How does a protein grip a surface where carboxylates lie beside leucines and exposed backbone? Charged and polar groups give up water at a cost, while hydrocarbon needs a close fit. This site on heat shock protein 15, from a gammaproteobacterium, poses both problems to a nanobody.

Target sequence: MRVDKWLWVARFYKTRSRAKAAVLHGKVQVNGTPIKPAKEIQLGDLVSIKEEYFSREFTVQELREQRGSAKVAQTLYEETEESIARTKEAESRRKSNFDSVLRPRAKPSKSDRRALARLKRSGGRAD

Starting nanobody: QVQLQESGGGLVQAGGSLRLSCAASGNTISKRWNGWYRQAPGKEREFVAAINRNGRIYYADSVKGRFTISRDNAKNTVYLQMNSLKPEDTAVYYCASNGKQYWGQGTQVTVSS

Backbone model:
């Protein structure tokens, strides 16, 4: 299965043309190497996708030919522990230092968000 | 440095069984994608079986019902129980950890008819 098709089926890109362009522009690596859109992938391949402030890394779990719902697409991959940690750090920086070890699950009010921002002291970096 | 060491390969008659082991050091295998791959002479390395970070298991269609992958987090070891072996299963078997980031050196499995 071609990596550009898989990226589209997994809903990393809205169209196959956008997935192909992302690969051609070097935004996608497989097992640490830039690849062509036609590169065939296997289960367990590491797919790295460059985003604005960081890269995310996923293992390929399934090779599905048809693009389904977002819920189905999420079953095709699994983000690595290292990538999850990087994503948390990047998210904390974008939220104006709001990144605490404990974060309310409930939908916070405007005042709750400001209170939480004031309580945050460090960027809590995990590698 | 992460190191993976396969063991348990060898020569076996068709219909027989082997159990491969992949002992990891320098990093844990828990909460990671761990897999087995194989490469027959003149062919590309192909997927055999995997267990993901949450314990979900995947098999290639060619081995379903005959092979069983398992993981022992306390021993930092991944196993591949291979039953009902066929000559077509003859290959060098490799374990991989954290997807395809880390590889063992491989162990030969030869199935005679």
């Amino acid at each position: 299965m071609r990596v550009d098709k898989w990226l589209w089926v997994a809903r990393f890109y809205k169209t196959r043309s956008r997935a192909k362009a992302a690969v051609l522009h070097g935004k996608v690596q497989v097992n640490g190497t830039p690849i062509k859109p036609a590169k065939e992938i296997q289960l367990g391949d590491l797919v790295s996708i460059k985003e604005e402030y960081f890269s995310r890394e996923f293992t390929v779990q399934e090779l599905r030919e048809q693009r389904g719902s977002a819920k189905v697409a999420q079953t095709l991959y699994e983000e690595t522990e290292e990538s999850i940690a990087r994503t948390k750090e990047a998210e904390s920086r974008r939220k104006s230092n709001f990144d605490s070890v404990l974060r309310p699950r409930a939908k916070p009010s405007k005042s709750d968000r400001r209170a939480l921002a004031r309580l945050k002291r460090s960027g809590g970096r995990a590698d | 440095q992460v190191q993976l060491q396969e063991s348990g390969g060898g020569l076996v008659q068709a219909g027989g069984s082997l159990r491969l082991s992949c002992a990891a050091s320098g990093n844990t295998i828990s909460k990671r994608w761990n897999g087995w791959y194989r490469q027959a002479p003149g062919k590309e390395r192909e997927f055999v079986a995997a267990i993901n970070r949450n314990g979900r298991i995947y098999y290639a269609d060619s081995v379903k019902g005959r092979f069983t992958i398992s993981r022992d987090n306390a021993k930092n070891t991944v196993y591949l129980q291979m039953n009902s072996l066929k000559p077509e299963d003859t290959a060098v078997y490799y374990c991989a950890s954290n997807g395809k980031q880390y590889w063992g050196q491989g162990t030969q499995v030869t199935v005679s008819s």

Numbering runs sequentially along each chain, without an antibody scheme. All structures and changes in binding here are predicted, not measured. Each design is compared with the parent sequence, the best one so far.

We begin with two CDR1 mutations, R to E at position 32 and W to F at position 33. R32 forms a salt bridge with target E82, and W33 lies against target L43, G44 and T59. Together they are expected to raise affinity, and both enter the parent sequence. E32 has no lasting partner, while F33 covers target L43, G44 and Q61. Binder N52 and R53 gain hydrogen bonds to target Q61, both involving backbone. The smaller ring may let CDR2 settle, but we cannot separate the two mutations.

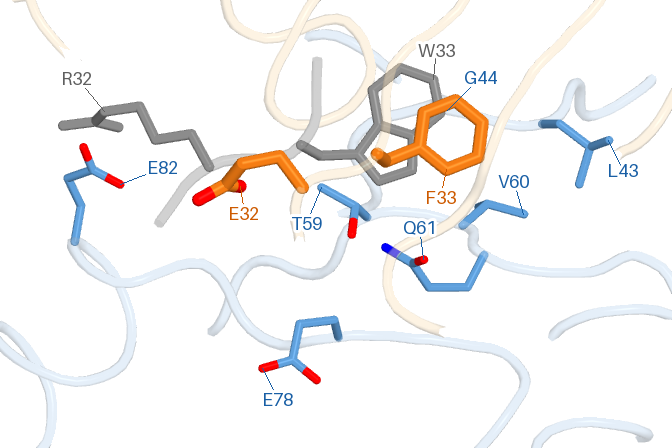
R to E at position 32 and W to F at position 33 near target L43, G44, Q61 and E82, with old side chains gray, new ones orange and target residues blue. Dashes in these pictures mark polar contacts in a single prediction; the text goes by what most predictions agree on, which may be fewer bonds.

Next comes I to L at position 57, a CDR2 residue with no stable target contact. Introducing it is predicted to lower binding. L57 finds no partner either, and the newly gained bonds to target Q61 disappear. Moving the side chain's branch may disturb the loop indirectly.

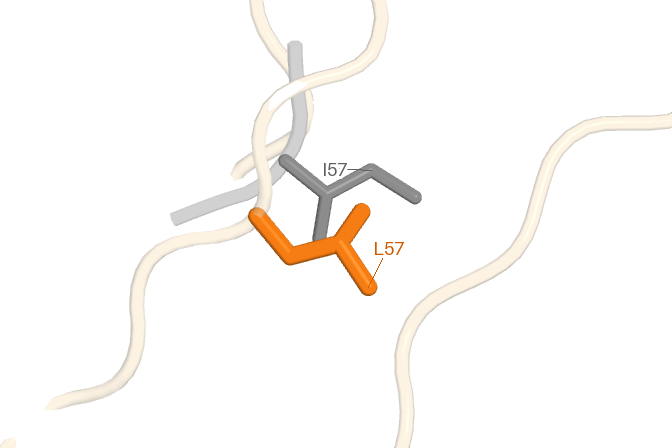
I to L at position 57, with no target residue near enough to draw.

Now take F to W at position 33 with N to S at position 52. F33 covers target L43, G44 and Q61, and N52 bonds to the Q61 backbone. Against the parent sequence, computed binding is judged worse. W33 trades target Q61 for T59, and S52 only grazes Q61 and E78. Serine is probably too short to replace the amide, though the larger ring may share the blame.

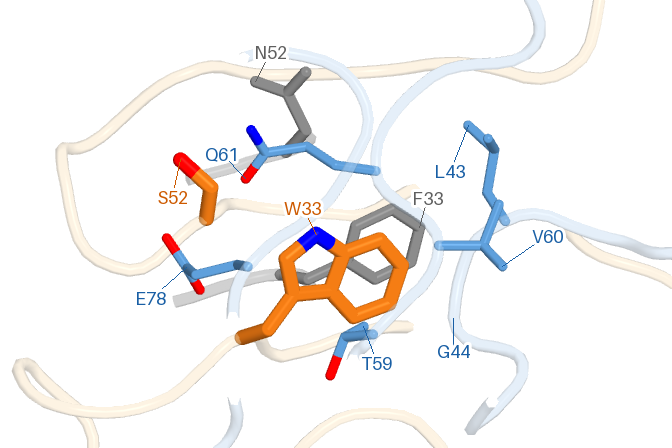
F to W at position 33 and N to S at position 52, near target L43, T59 and Q61.

Consider Y to N at position 58 with G to H at position 99. Y58 rests on target L43, while G99 in CDR3 just brushes target G44 and T59. For predicted binding, this pair is very harmful. N58 bonds to the target's Q61 backbone, and H99 reaches target L46, T59 and T80. But the nanobody shifts, and its K100 loses a backbone hydrogen bond with target G44. Added contacts apparently cannot repay the displacement.

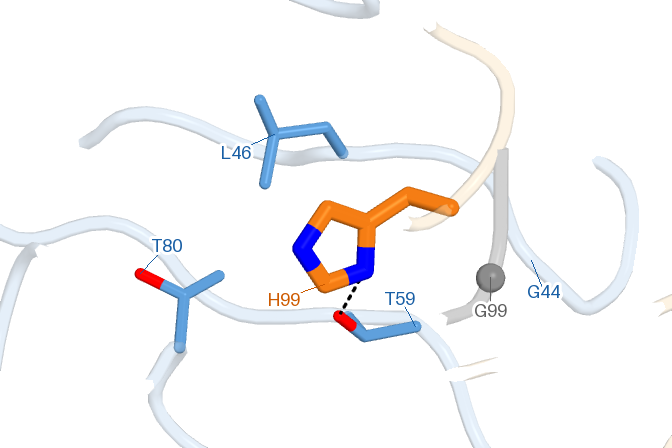
G to H at position 99, near target G44, L46, T59 and T80.

Another design combines N to S at position 52 with Q to Y at position 101. N52 bonds to the target's Q61 backbone; Q101 touches target L46 and bonds to E82. These mutations are expected to lower affinity. S52 hardly reaches Q61, and Y101 lies against L46 and E82 without a hydrogen bond. Lost polar pairing at either position could be responsible.

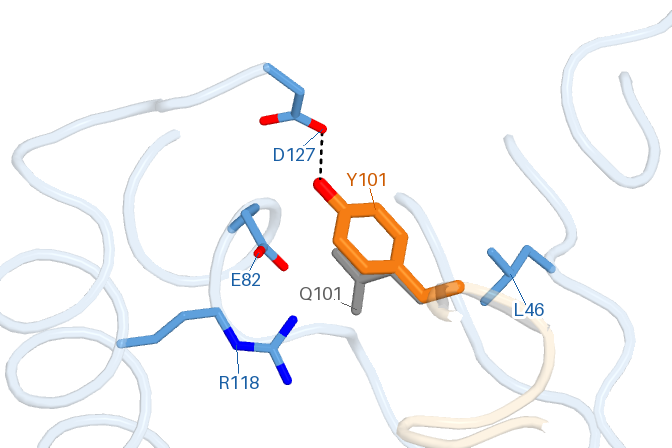
Q to Y at position 101, with the old binder overlaid on the new pose, near target L46 and E82.

Within CDR2, we try N to S at position 54 and Y to I at position 58. N54 skims target T75, and Y58 rests on target L43. Introducing both is predicted to weaken binding. S54 gains a backbone hydrogen bond with target E78, while I58 contacts Q61 instead of L43. Uncovering that leucine may cost more than the bond returns.

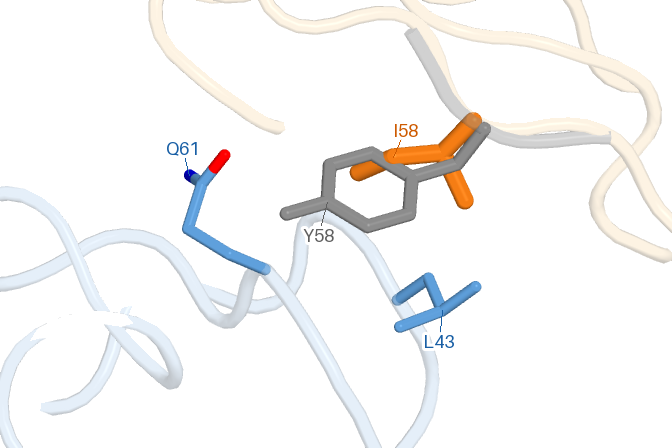
Y to I at position 58, with the old binder overlaid on the new pose, near target L43 and Q61.

Now pair F to W at position 33 with R to N at position 53. F33 covers target L43, G44 and Q61; R53 contacts Q61 and forms a salt bridge with target E78. This design's computed binding is judged far worse. No reliable binding geometry emerges, so we have no new contacts to read. Losing a positive charge beside glutamates is one plausible cause.

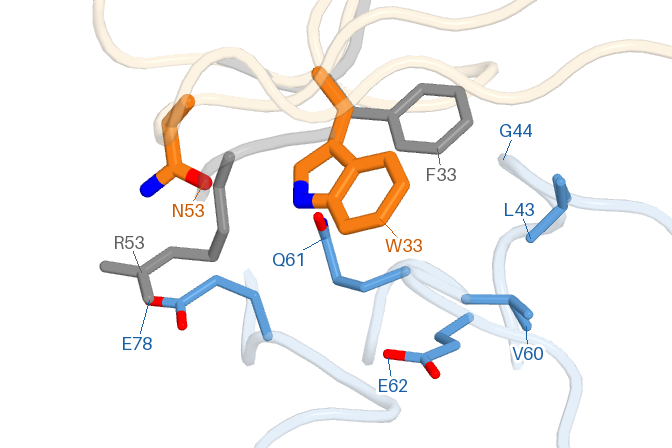
F to W at position 33 and R to N at position 53, overlaid on the parent's pose, near target L43, Q61 and E78.

Next are N to D at position 52 and G to Q at position 99. N52 bonds to the target's Q61 backbone, and G99 sits lightly by target G44 and T59. The combination is predicted to do great harm, and its placement is uncertain. Aspartate cannot donate the amide's hydrogen bond and may repel nearby acids, while glutamine may crowd the interface.

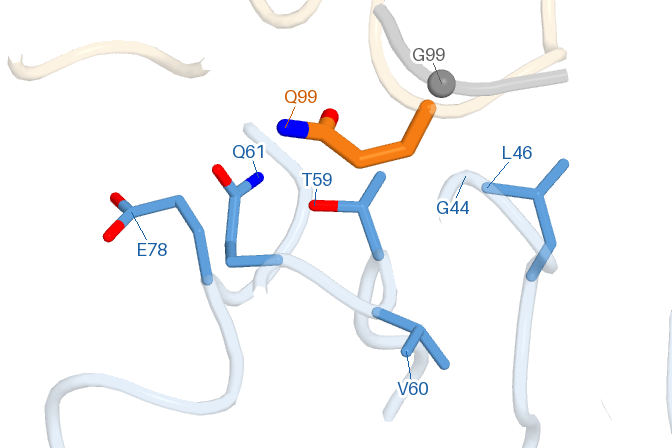
G to Q at position 99, overlaid on the parent's pose, near target G44, L46 and T59.

In CDR3, consider G to F at position 99 with K to W at position 100. G99 brushes target G44 and T59. K100 bonds to target Q42 and the G44 backbone, and forms a salt bridge with D45. These mutations are expected to lower affinity sharply. The model cannot place this binder with confidence. Added bulk and lost charge are both reasonable suspects.

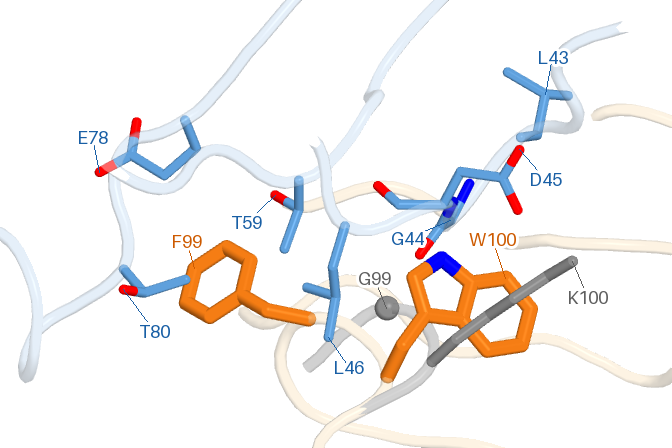
G to F at position 99 and K to W at position 100, overlaid on the parent's pose, near target G44, D45 and T59.

Compare N to L at position 98 with K to R at position 100. N98 lightly touches target L46 and T59, and K100 engages target Q42, G44 and D45. Introducing the pair is predicted to reduce binding greatly. Yet R100 keeps the lysine's interactions and also touches target N31, while L98 still grazes T59. The contacts do not explain this loss.

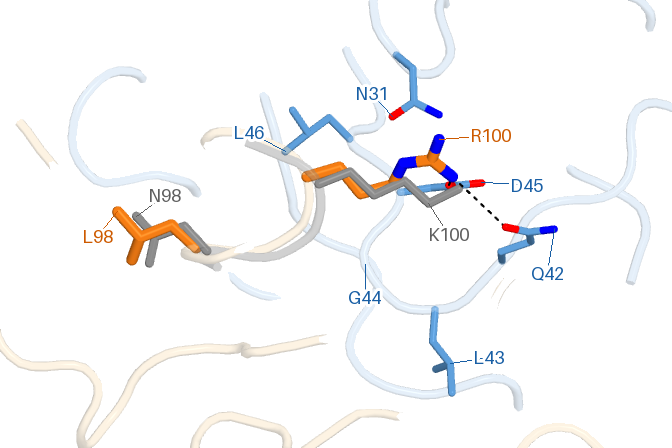
N to L at position 98 and K to R at position 100, near target Q42, G44, D45 and L46.

Now take T to D at position 28 with Q to R at position 101. T28 in CDR1 has no regular partner; Q101 touches target L46 and bonds to E82. Computed binding is judged better, and both mutations join the parent sequence. D28 stays free, while R101 keeps L46 and forms salt bridges with target E57 and E82. Binder N98 also bonds to E82 and F33 adds target T59, although CDR2 loses its backbone-mediated bonds with Q61. Arginine's long, charged side chain is the likelier contributor, but it is not tested alone.

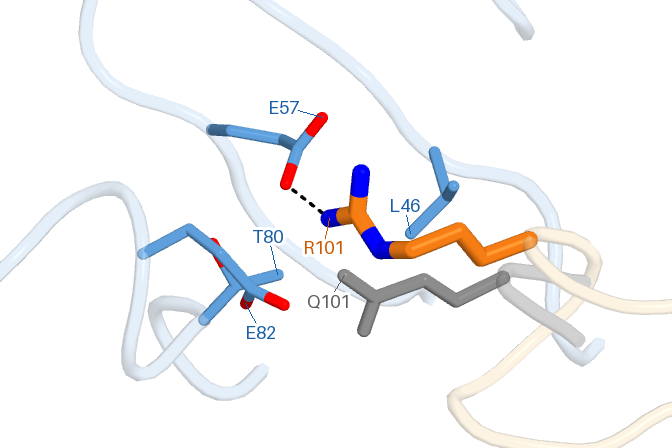
Q to R at position 101, near target L46, E57 and E82.

We turn to G to L at position 99 by itself, where glycine scarcely meets target G44 and T59. For predicted binding, this mutation is very harmful, and no dependable pose results. Light contact evidently need not mean spare room: leucine may not fit, or the loop may need glycine's backbone freedom.

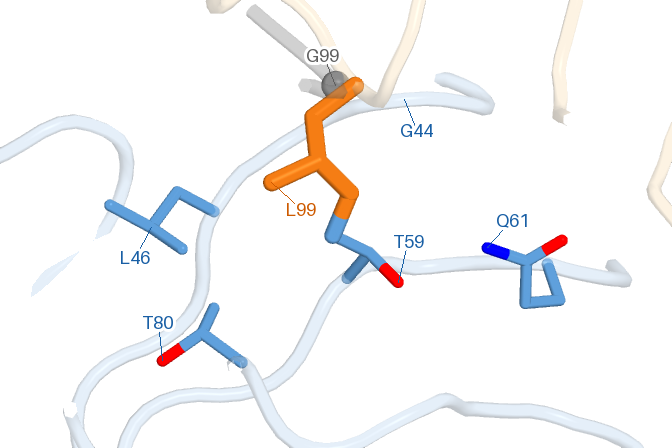
G to L at position 99, near target G44, L46 and T59.

Next is F to L at position 33, where the ring now spans target L43, G44, T59 and Q61. The mutation is expected to lower affinity. L33 retains only Q61, suggesting that in this setting hydrophobicity cannot replace the ring's breadth.

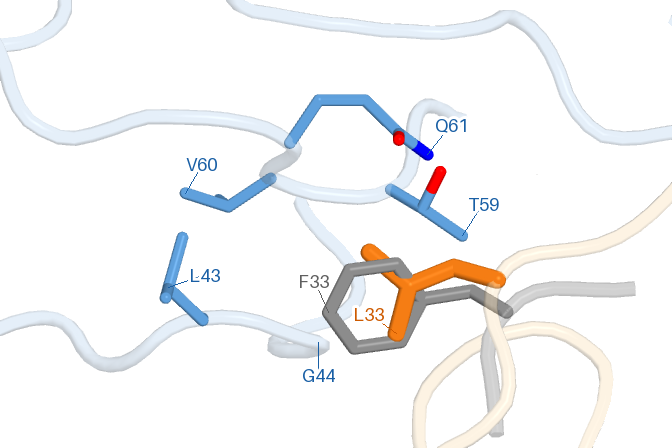
F to L at position 33, near target L43, G44, T59 and Q61.

Try G to N at position 99, again replacing the slight contact with target G44 and T59. Introducing it is predicted to lower binding severely. N99 bonds to target T59 and the G44 backbone and touches L46, but binder K100 loses its own backbone bond to G44. As with histidine, a side chain here seems to disrupt the neighboring backbone pairing.

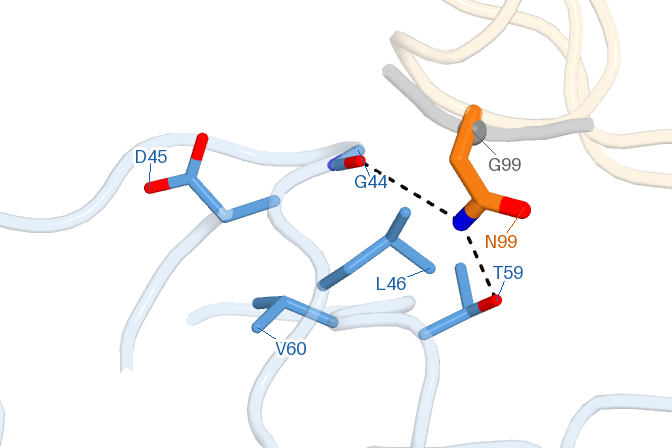
G to N at position 99, near target G44, L46 and T59.

Consider N to R at position 98, whose amide now bonds to target E82. Against the parent sequence, computed binding is judged about equivalent, and the mutation is not kept. R98 forms a salt bridge with target E81, and CDR2 regains backbone-mediated bonds with Q61. Exchanging one acidic partner for another may bring little net benefit.

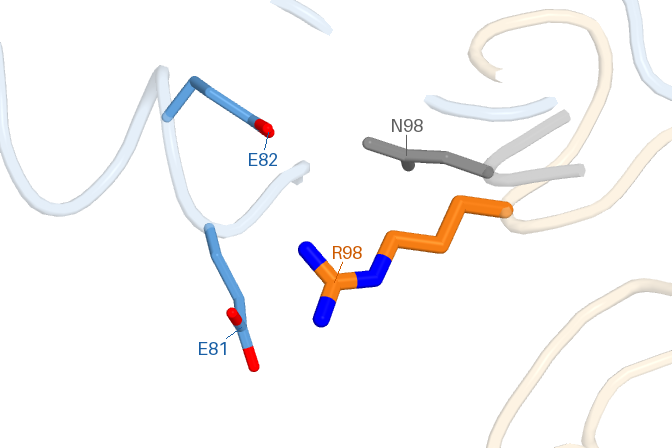
N to R at position 98, near target E81 and E82.

Now combine F to L at position 33 with Y to I at position 58. F33 spans target L43, G44, T59 and Q61, and Y58 rests on L43. For predicted binding, the pair is roughly inconsequential, and the parent sequence stays. L33 touches target T59 and I58 touches Q61. Binder K31 gains contact with target E81, while binder R53 and R56 bond to the target backbone at E79 and T75. These gains may offset the lost rings, so a mutation's cost can depend on its company.

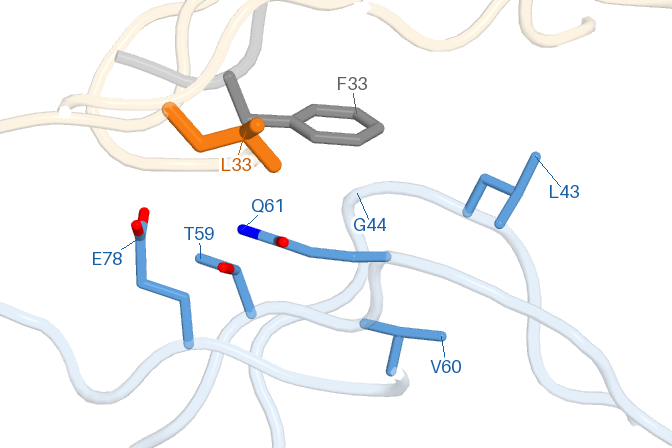
F to L at position 33, near target L43, T59 and Q61.

Next comes N to R at position 52, where asparagine hydrogen-bonds to target Q61. This mutation is expected to raise affinity, and it enters the parent sequence. R52 keeps a bond to Q61, reaches the target's T75 backbone and takes over the E78 salt bridge from binder R53. Binder Y58 gains a bond to target E62. Length, charge and hydrogen-bond donors together probably suit this acidic patch.

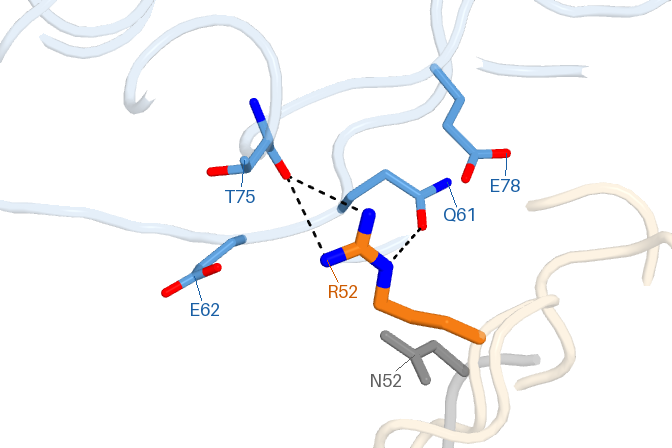
N to R at position 52, near target Q61, T75 and E78.

We try I in place of F at position 33, whose ring covers target L43, G44, T59 and Q61. Introducing it is predicted to lower binding. I33 keeps T59 and Q61 but loses L43 and G44, presumably because its branched side chain falls short.

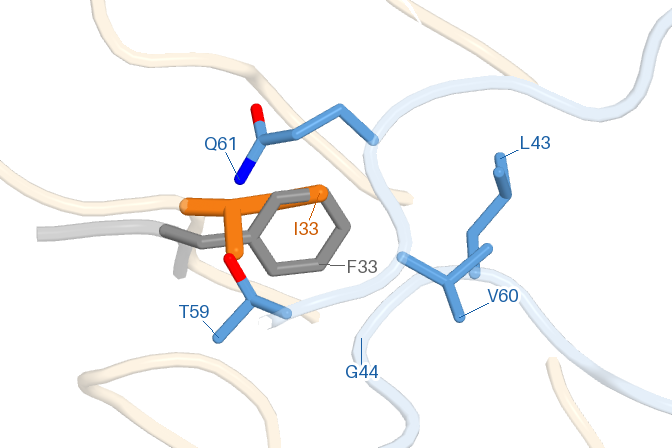
F to I at position 33, near target L43, G44, T59 and Q61.

Consider F to S at position 33, replacing the same ring contacts. Computed binding is judged far worse. S33 only skims target T59, Q61 and E78. Binder R53 recovers E78, but binder R45 loses its bond with target Q42, and binder K100 leaves target N31. So small and polar a residue probably leaves the center poorly filled.

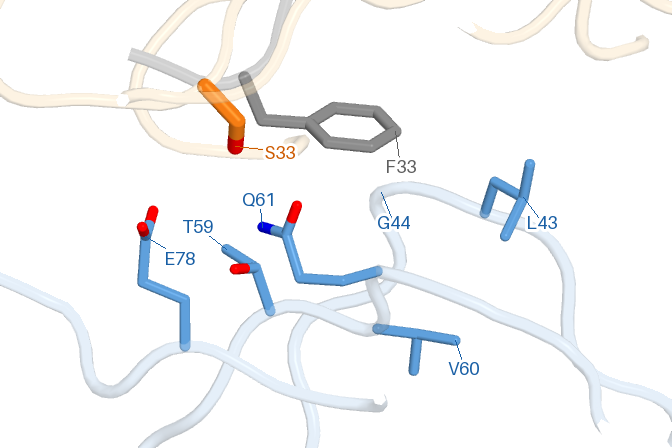
F to S at position 33, near target L43, G44, T59 and Q61.

The best design overall carries D28, E32, F33, R52 and R101. It is predicted to bind far better than the starting nanobody, with a confidently modelled interface.

Final sequence: QVQLQESGGGLVQAGGSLRLSCAASGNDISKEFNGWYRQAPGKEREFVAAIRRNGRIYYADSVKGRFTISRDNAKNTVYLQMNSLKPEDTAVYYCASNGKRYWGQGTQVTVSS

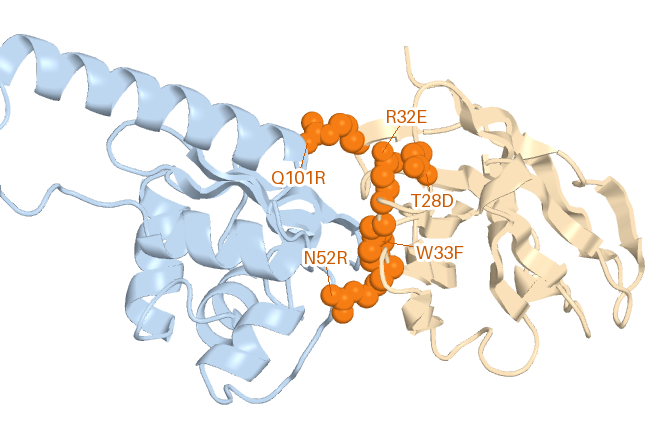
The final complex, with the target pale blue, the binder pale orange and side chains that differ from the start as orange spheres.

For this target, the predictions favor a hydrophobic center bordered by long, positive side chains. Phenylalanine at binder position 33 covers target L43, G44, T59 and Q61, with binder F47 and Y58 also against L43. Framework Y37 and R45 add hydrogen bonds at target L43 and Q42, though neither is varied here. Around this center, binder R52 pairs with target E78, R53 with E81, R56 with E62, K100 with D45, and R101 with E57 and E82.

The predictions also favor glycine at binder position 99, beside the backbone bond from K100 to target G44. They argue against any tested side chain at 99, and against shrinking 33 without compensating contacts. Designs that shorten 52 or remove the charge at 53 or 100 also fare poorly, though each carries another mutation. Extra charge is not automatically a gain, as position 98 shows, and new contacts seem to help most when they leave the central fit undisturbed.